The target is the bacterial ribonuclease VapC.

Target sequence: MTYLWDTNTASASMARAPATLERLRHLGAADDIAVASITRGEVLHGIQRLPAGRRREALTTRAVQLFVGVRCLPVDEGVADAYAQIKTALEKAGTPIGKDNDLWIAAVAVAYACVLVSAQKSFTRVPGLRVEDWTA

Starting minibinder sequence: MSEKEKILEAVKEREIIKKVVKKFREEGVSEEDINEFLEKSAEIIYDFNKGRMGGDEDKAKRPIAQAYFIAGSKSNEFIIEVAENLLELAKKLQ

Co-folded model of the target and the binder:
């Protein structure tokens, strides 16, 4: 199974959130972790906007370790097709997801047949998307 | 000794692993967390050699890097070399 971390889950792992790290420890041999390229960009931006110093350096070190340990999934043609389908379905249902980057992350999860790891309940409205919360 | 225990002893004898363990100790990583890193590394090698990763080296390298990430090193000096060296060890043990 491939588990796609949203940006908040990736950040929680870098901050050593115990529930997130414990779940990561117990992955099976056939399991894999990924982030969307969008999440990689959001994590790096969040670090790079900090003032130079020990905290910025420590977070940079954590981010590199994280990115060595996960796949980075691109926004390709299949993701674009999934995005259009998801956005249209949610609009017709009257339940839009307000942040566009969240829609793109959901589209990556659908296109790559991932389980999305997020605490955000809005993702449970996405048709055909399995969602797990590794903060509980 | 079980196959996993033999692999664990081989992991501990790798020169890069000795360097990483020394660094973890210098950084204040607990002996329990160091042992967990070593045991997870041996488990990954065992699973790779049993074909549980389909012979995909990247599927083995990522969990090794995850174990390094969980241990919480303050340095990235060894993370790539550890993953590559443990795969070399896995191949030697086939």
């Amino acid at each position: 199974m491939t588990y796609l971390w949203d940006t908040n889950t990736a950040s929680a792992s870098m901050a050593r959130a115990p529930a997130t790290l414990e779940r990561l420890r117990h992955l099976g041999a056939a399991d894999d972790i990924a982030v969307a390229s969008i999440t990689r960009g959001e994590v790096l931006h969040g670090i790079q906007r900090l003032p130079a110093g020990r905290r910025r350096e420590a977070l940079t070190t954590r981010a590199v370790q994280l990115f060595v340990g996960v796949r980075c999934l691109p926004v390709d043609e299949g993701v674009a097709d999934a995005y259009a389908q998801i956005k249209t379905a949610l609009e017709k249902a009257g339940t839009p997801i307000g942040k566009d980057n969240d829609l793109w992350i959901a589209a990556v999860a659908v296109a790559y047949a991932c389980v999305l790891v997020s605490a955000q309940k809005s993702f449970t409205r996405v048709p055909g998307l399995r969602v797990e919360d590794w903060t509980a | 000794m079980s196959e996993k225990e033999k692999i664990l002893e081989a992991v501990k004898e790798r020169e890069i692993i000795k360097k990483v363990v020394k660094k973890f100790r210098e950084e204040g990583v607990s002996e329990e967390d160091i042992n967990e890193f070593l045991e997870k590394s041996a488990e990954i090698i065992y699973d790779f050699n049993k074909g549980r990763m389909g012979g995909d080296e990247d599927k083995a390298k990522r969990p090794i890097a995850q174990a390094y990430f969980i241990a919480g090193s303050k340095s990235n000096e060894f993370i790539i070399e550890v993953a590559e060296n443990l795969l070399e060890l896995a191949k030697k043990l086939q």

All structures and outcomes here are computed predictions, and none has been tested experimentally.

## Design 1: Tyr68Asp

Changing the binder's Tyr68 to aspartate gives a much poorer predicted binder than the starting baseline. The tyrosine, in helix 4, rests against target Gln65, which aspartate hardly reaches. Binder Lys40 and Asn76 also lose their hydrogen bonds to the target. Replacing a large ring with a small charged group may unsettle the surrounding interface.

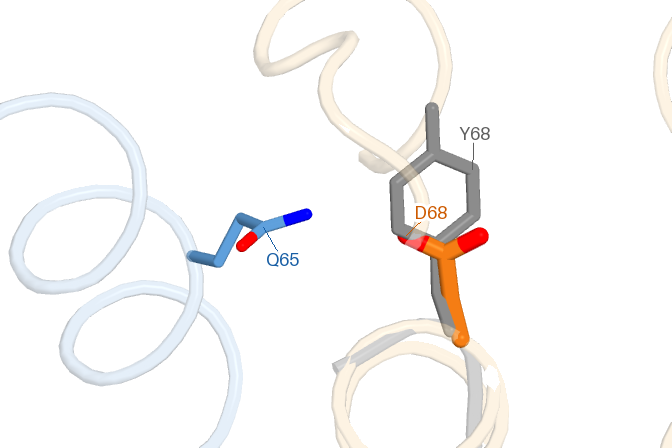
Tyr68Asp beside target Gln65, with the old side chain in gray, the new one in orange and target residues in blue. The close-ups each come from a single predicted structure, whose polar contacts are dashed; the description keeps to bonds found in a majority of the models.

## Design 2: Tyr68Phe

Tyr68Phe leaves predicted binding about the same, so the baseline stays. Phenylalanine only grazes target Gln65, binder Lys40 loses its hydrogen bond, and binder Ile79 and Ile80 slip off target Val68, while binder Asn76 gains packing on Gln65. The ring thus seems to matter more than the hydroxyl or close contact with Gln65.

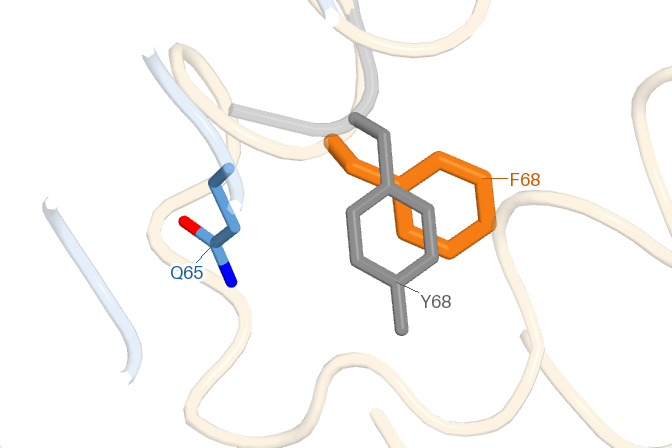
Tyr68Phe with target Gln65.

## Design 3: Ile70Asp

Ile70Asp is predicted to weaken binding sharply. In helix 4, the binder's isoleucine lies against target Leu24 and Arg25, and its backbone hydrogen-bonds to target Arg16. With aspartate, no reliable binding arrangement emerges. Burying a carboxylate against leucine is probably costly, even with arginines nearby.

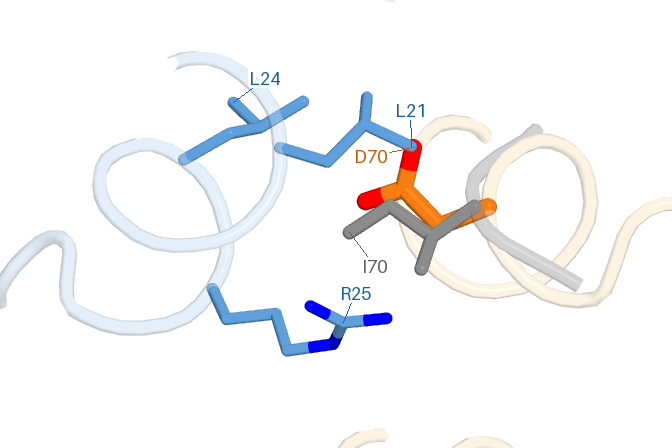
Ile70Asp overlaid on the baseline's pose, with target Leu21, Leu24 and Arg25.

## Design 4: Ala65Pro

Ala65Pro makes a poorer predicted binder. Alanine touches target Val68, and proline adds target Gly69. Binder Lys59 and Phe69 gain hydrogen bonds to the target, while Lys40 loses its own and Asn76 stops packing on target Thr61. Proline lacks a backbone NH, so strain in helix 4 plausibly outweighs the added contacts.

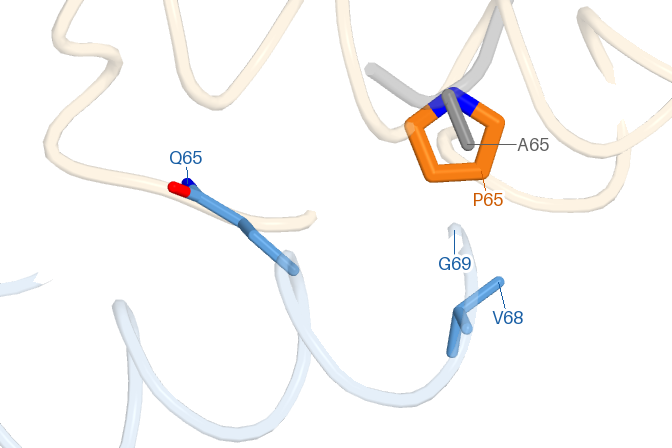
Ala65Pro with target Gln65, Val68 and Gly69.

## Design 5: Ile79Leu

Ile79Leu is predicted to strengthen binding and becomes the baseline. From binder helix 5, isoleucine meets target Gln65 and Val68. Leucine keeps both and also reaches target Val64. It branches farther from the backbone, which may suit both the binder's helix and this nonpolar patch.

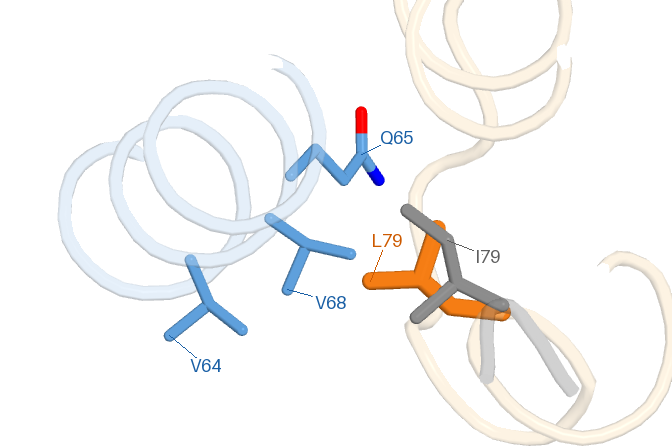
Ile79Leu with target Val64, Gln65 and Val68.

## Design 6: Lys40Trp

With Lys40Trp, the design is a far poorer predicted binder than the new baseline. The helix 3 lysine donates a hydrogen bond to the backbone of target Arg25. Tryptophan gives this up and merely brushes target Leu24 and Leu27, while binder Gln66 loses contact with Leu24. The site appears to prefer a flexible, charged side chain to a hydrophobic one.

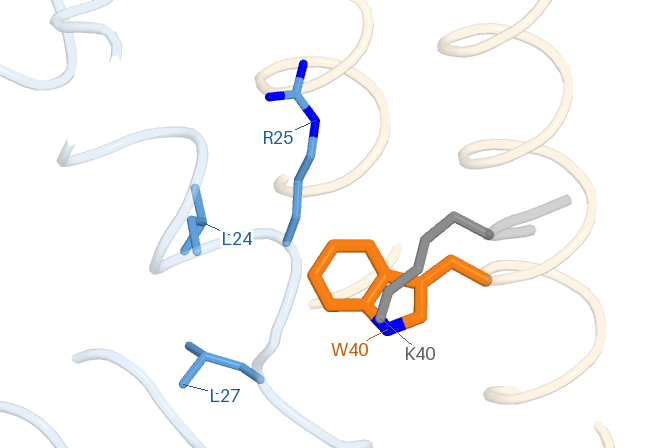
Lys40Trp with target Leu24, Arg25 and Leu27.

## Design 7: Gln66Leu

Predicted binding is essentially unchanged by Gln66Leu, which is not kept. Both side chains fit against target Leu24 and Gly69 from helix 4, but only glutamine hydrogen-bonds to the Gly69 backbone. Either that bond adds little or leucine's nonpolar surface compensates.

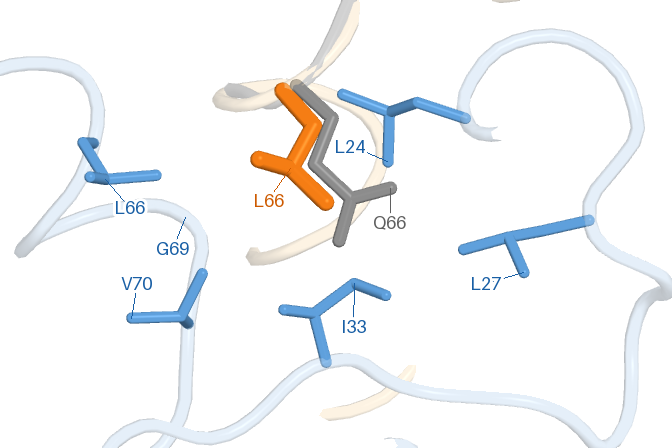
Gln66Leu with target Leu24, Leu27, Ile33, Leu66, Gly69 and Val70.

## Design 8: Arg52Asn

Arg52Asn has no clear effect on predicted binding, and the baseline stands. This binder loop arginine skims target Ala29 and Ala30, and asparagine skims only Ala29. With so little contact, length and charge seem unimportant here.

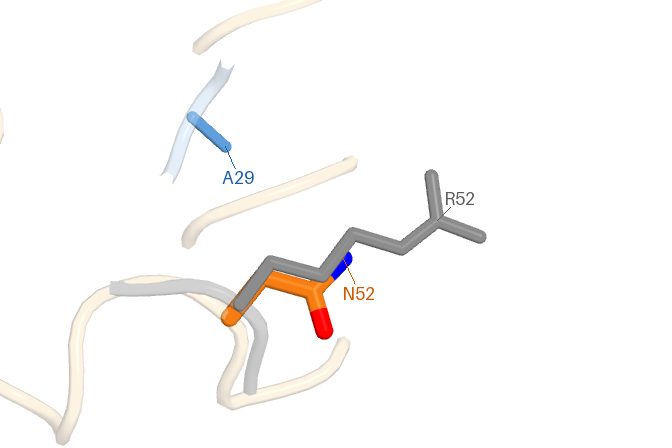
Arg52Asn with target Ala29.

## Design 9: Ser75Ala

Ser75Ala is predicted to weaken binding greatly. Both residues make only faint contact with target Thr61 and Gln65, and binder Lys59 even gains a hydrogen bond to the backbone of target Ala30. The contacts do not explain the loss. Serine may help shape the binder loop leading into helix 5.

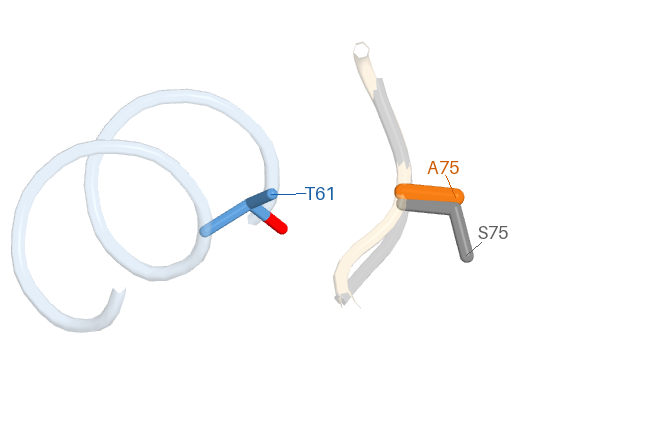
Ser75Ala with target Thr61.

## Design 10: Lys40Leu

A much poorer predicted binder results from Lys40Leu. Leucine cannot replace lysine's hydrogen bond to the backbone of target Arg25, and the complex has no dependable pose. Since Tyr68Phe loses that bond without penalty, lysine's charge or polarity may matter beyond this one contact.

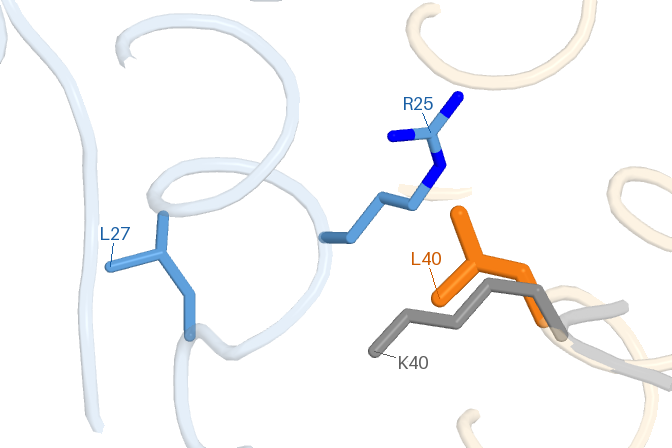
Lys40Leu overlaid on the baseline's pose, with target Arg25 and Leu27.

## Design 11: Phe69Tyr

Phe69Tyr is a comparable predicted binder and is not adopted. The helix 4 phenylalanine nestles among target Ser13, Met14, Leu24, Arg62, Gln65 and Leu66. Tyrosine loses Leu24 but hydrogen-bonds to the Ser13 side chain and the backbones of Ser13 and Met14. These bonds may only repay the cost of taking a hydroxyl out of water.

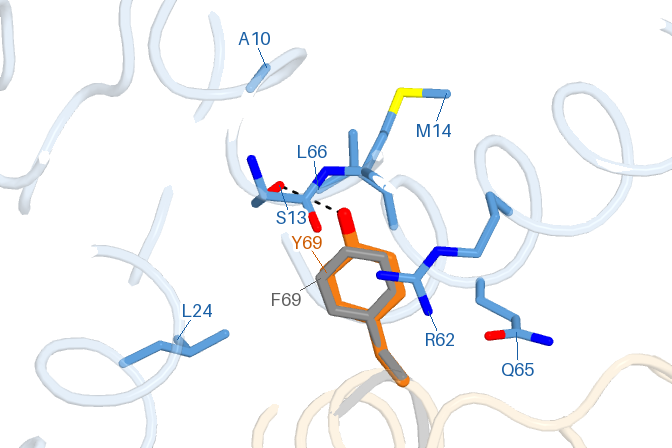
Phe69Tyr with target Ala10, Ser13, Met14, Leu24, Arg62, Gln65 and Leu66.

## Design 12: Arg62His

Changing the binder's Arg62 to histidine is predicted to weaken binding severely. From helix 4, arginine forms a salt bridge with target Asp32 and lies along target Gly69, Val70 and Arg71, despite the last one's like charge. The histidine design finds no convincing placement. Being shorter and mostly neutral, histidine probably cannot sustain the bridge or the packing.

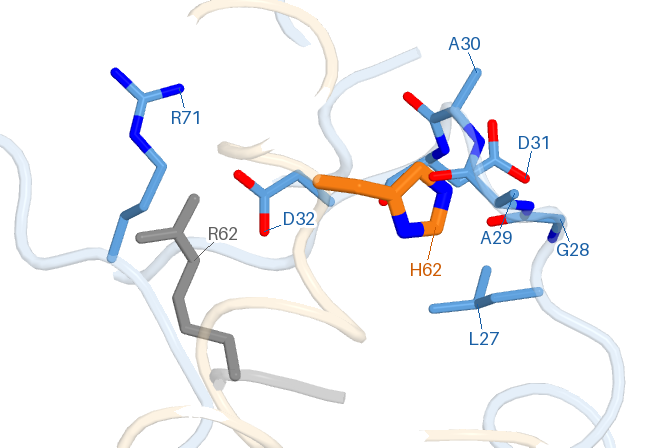
Arg62His overlaid on the baseline's pose, with target Leu27 through Asp32 and Arg71.

## Design 13: Pro63Lys

Pro63Lys yields a better predicted binder and is carried forward with Ile79Leu as the baseline. Proline, in helix 4, has no lasting contact with the target. Lysine hydrogen-bonds to the backbones of target Gly28 and Asp31 and leans on Ala29. Binder Lys59 also engages target Ala30 and Asp32. The gain may come from donating hydrogen bonds to this loop, from removing a helix proline, or both.

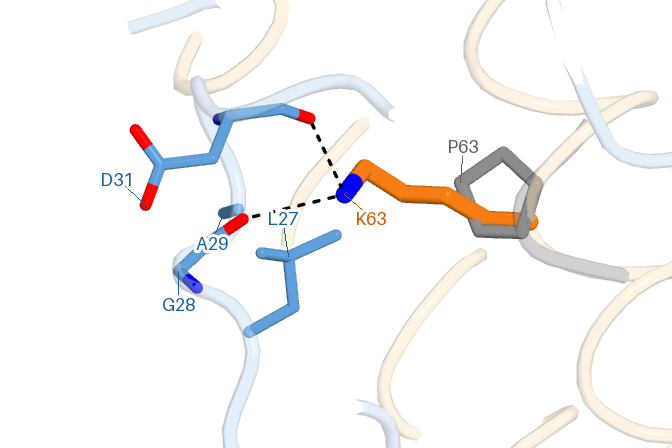
Pro63Lys with target Leu27, Gly28, Ala29 and Asp31.

## Design 14: Lys74Thr

Lys74Thr neither strengthens nor weakens predicted binding appreciably, and Lys74 stays. In this binder loop position, both residues sit at the fringe of target Thr61, so there is apparently little to gain or lose.

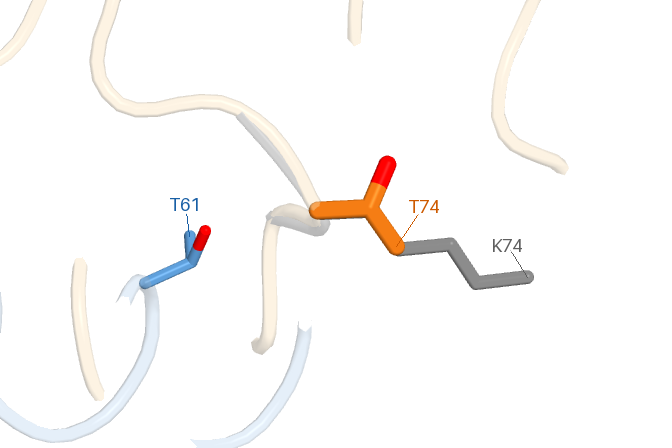
Lys74Thr with target Thr61.

## Design 15: Tyr68Trp

Predicted binding holds level with Tyr68Trp, leaving the baseline in place. Tryptophan rests on target Gln65 as tyrosine does, although binder Leu79 loses touch with target Val64. All three aromatic residues fare alike, suggesting that a ring is useful but extra size is not.

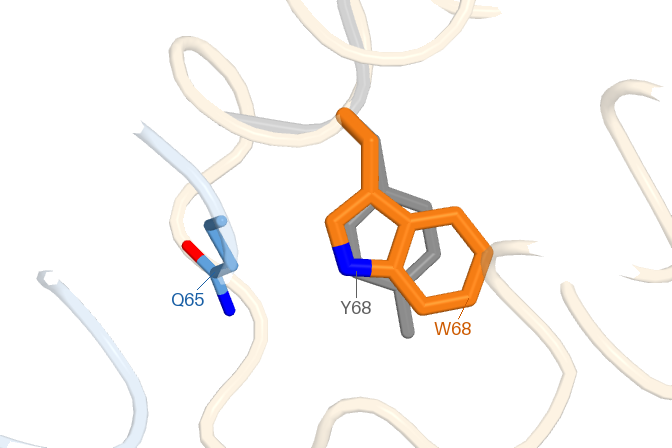
Tyr68Trp with target Gln65.

## Design 16: Arg52Lys

Arg52Lys is about as good a predicted binder as the baseline and is set aside. Lysine settles against target Ala29, where arginine only skims Ala29 and Ala30. As with asparagine, this loop position seems indifferent to the change.

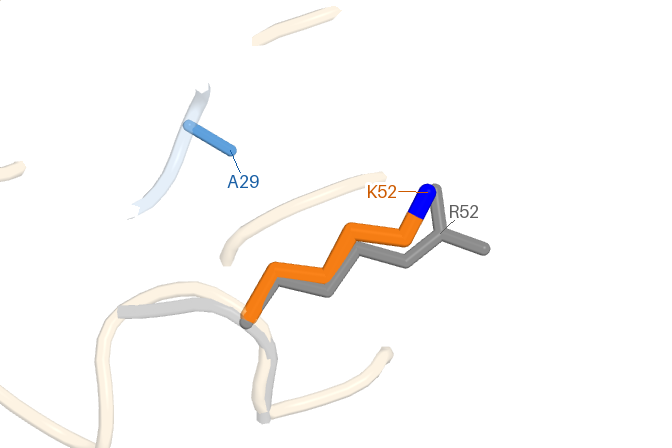
Arg52Lys with target Ala29.

## Design 17: Lys63Gln

Lys63Gln makes little difference to predicted binding, so lysine is retained. Glutamine hydrogen-bonds to the backbones of target Ala29 and Asp31, instead of Gly28 and Asp31. It loses lysine's packing on Ala29, which binder Met53 picks up. Positive charge therefore appears unnecessary here, as a neutral donor serves equally well.

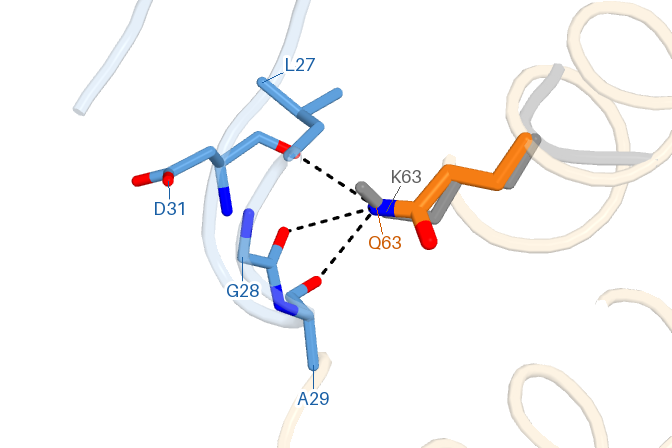
Lys63Gln with target Leu27, Gly28, Ala29 and Asp31.

## Final design

The best design is Pro63Lys + Ile79Leu, a far better predicted binder than the starting sequence, with a confidently modelled interface.

Final sequence: MSEKEKILEAVKEREIIKKVVKKFREEGVSEEDINEFLEKSAEIIYDFNKGRMGGDEDKAKRKIAQAYFIAGSKSNEFLIEVAENLLELAKKLQ

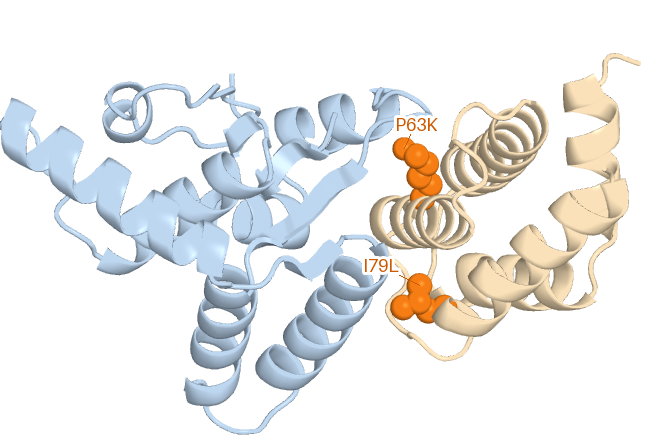
The final complex, with the target in pale blue, the binder in pale orange and the Pro63Lys + Ile79Leu side chains as orange spheres.

## What VapC wants from a binder

The predictions favor a nonpolar core with polar anchors around it, carried mainly by binder helix 4. The core needs hydrophobic Ile70 against target Leu24, and accepts phenylalanine or tyrosine at binder position 69 beside target Ser13 and Met14. Position 68 suits an aromatic ring, and position 66 takes glutamine or leucine. In helix 5, Leu79 is preferred to isoleucine over target Val64 and Val68.

Around this core, the predictions favor binder Arg62 paired with target Asp32, Lys40 near the backbone of target Arg25, and lysine or glutamine at position 63 donating hydrogen bonds to the target loop from Gly28 to Asp31. Binder Ser75 is worth keeping despite its scant contact, whereas positions 52 and 74 tolerate the changes tried.

The choices predicted to weaken binding, and so to avoid, are aspartate at binder positions 68 or 70, proline at 63 or 65, hydrophobic replacements for Lys40, histidine at 62 and alanine at 75.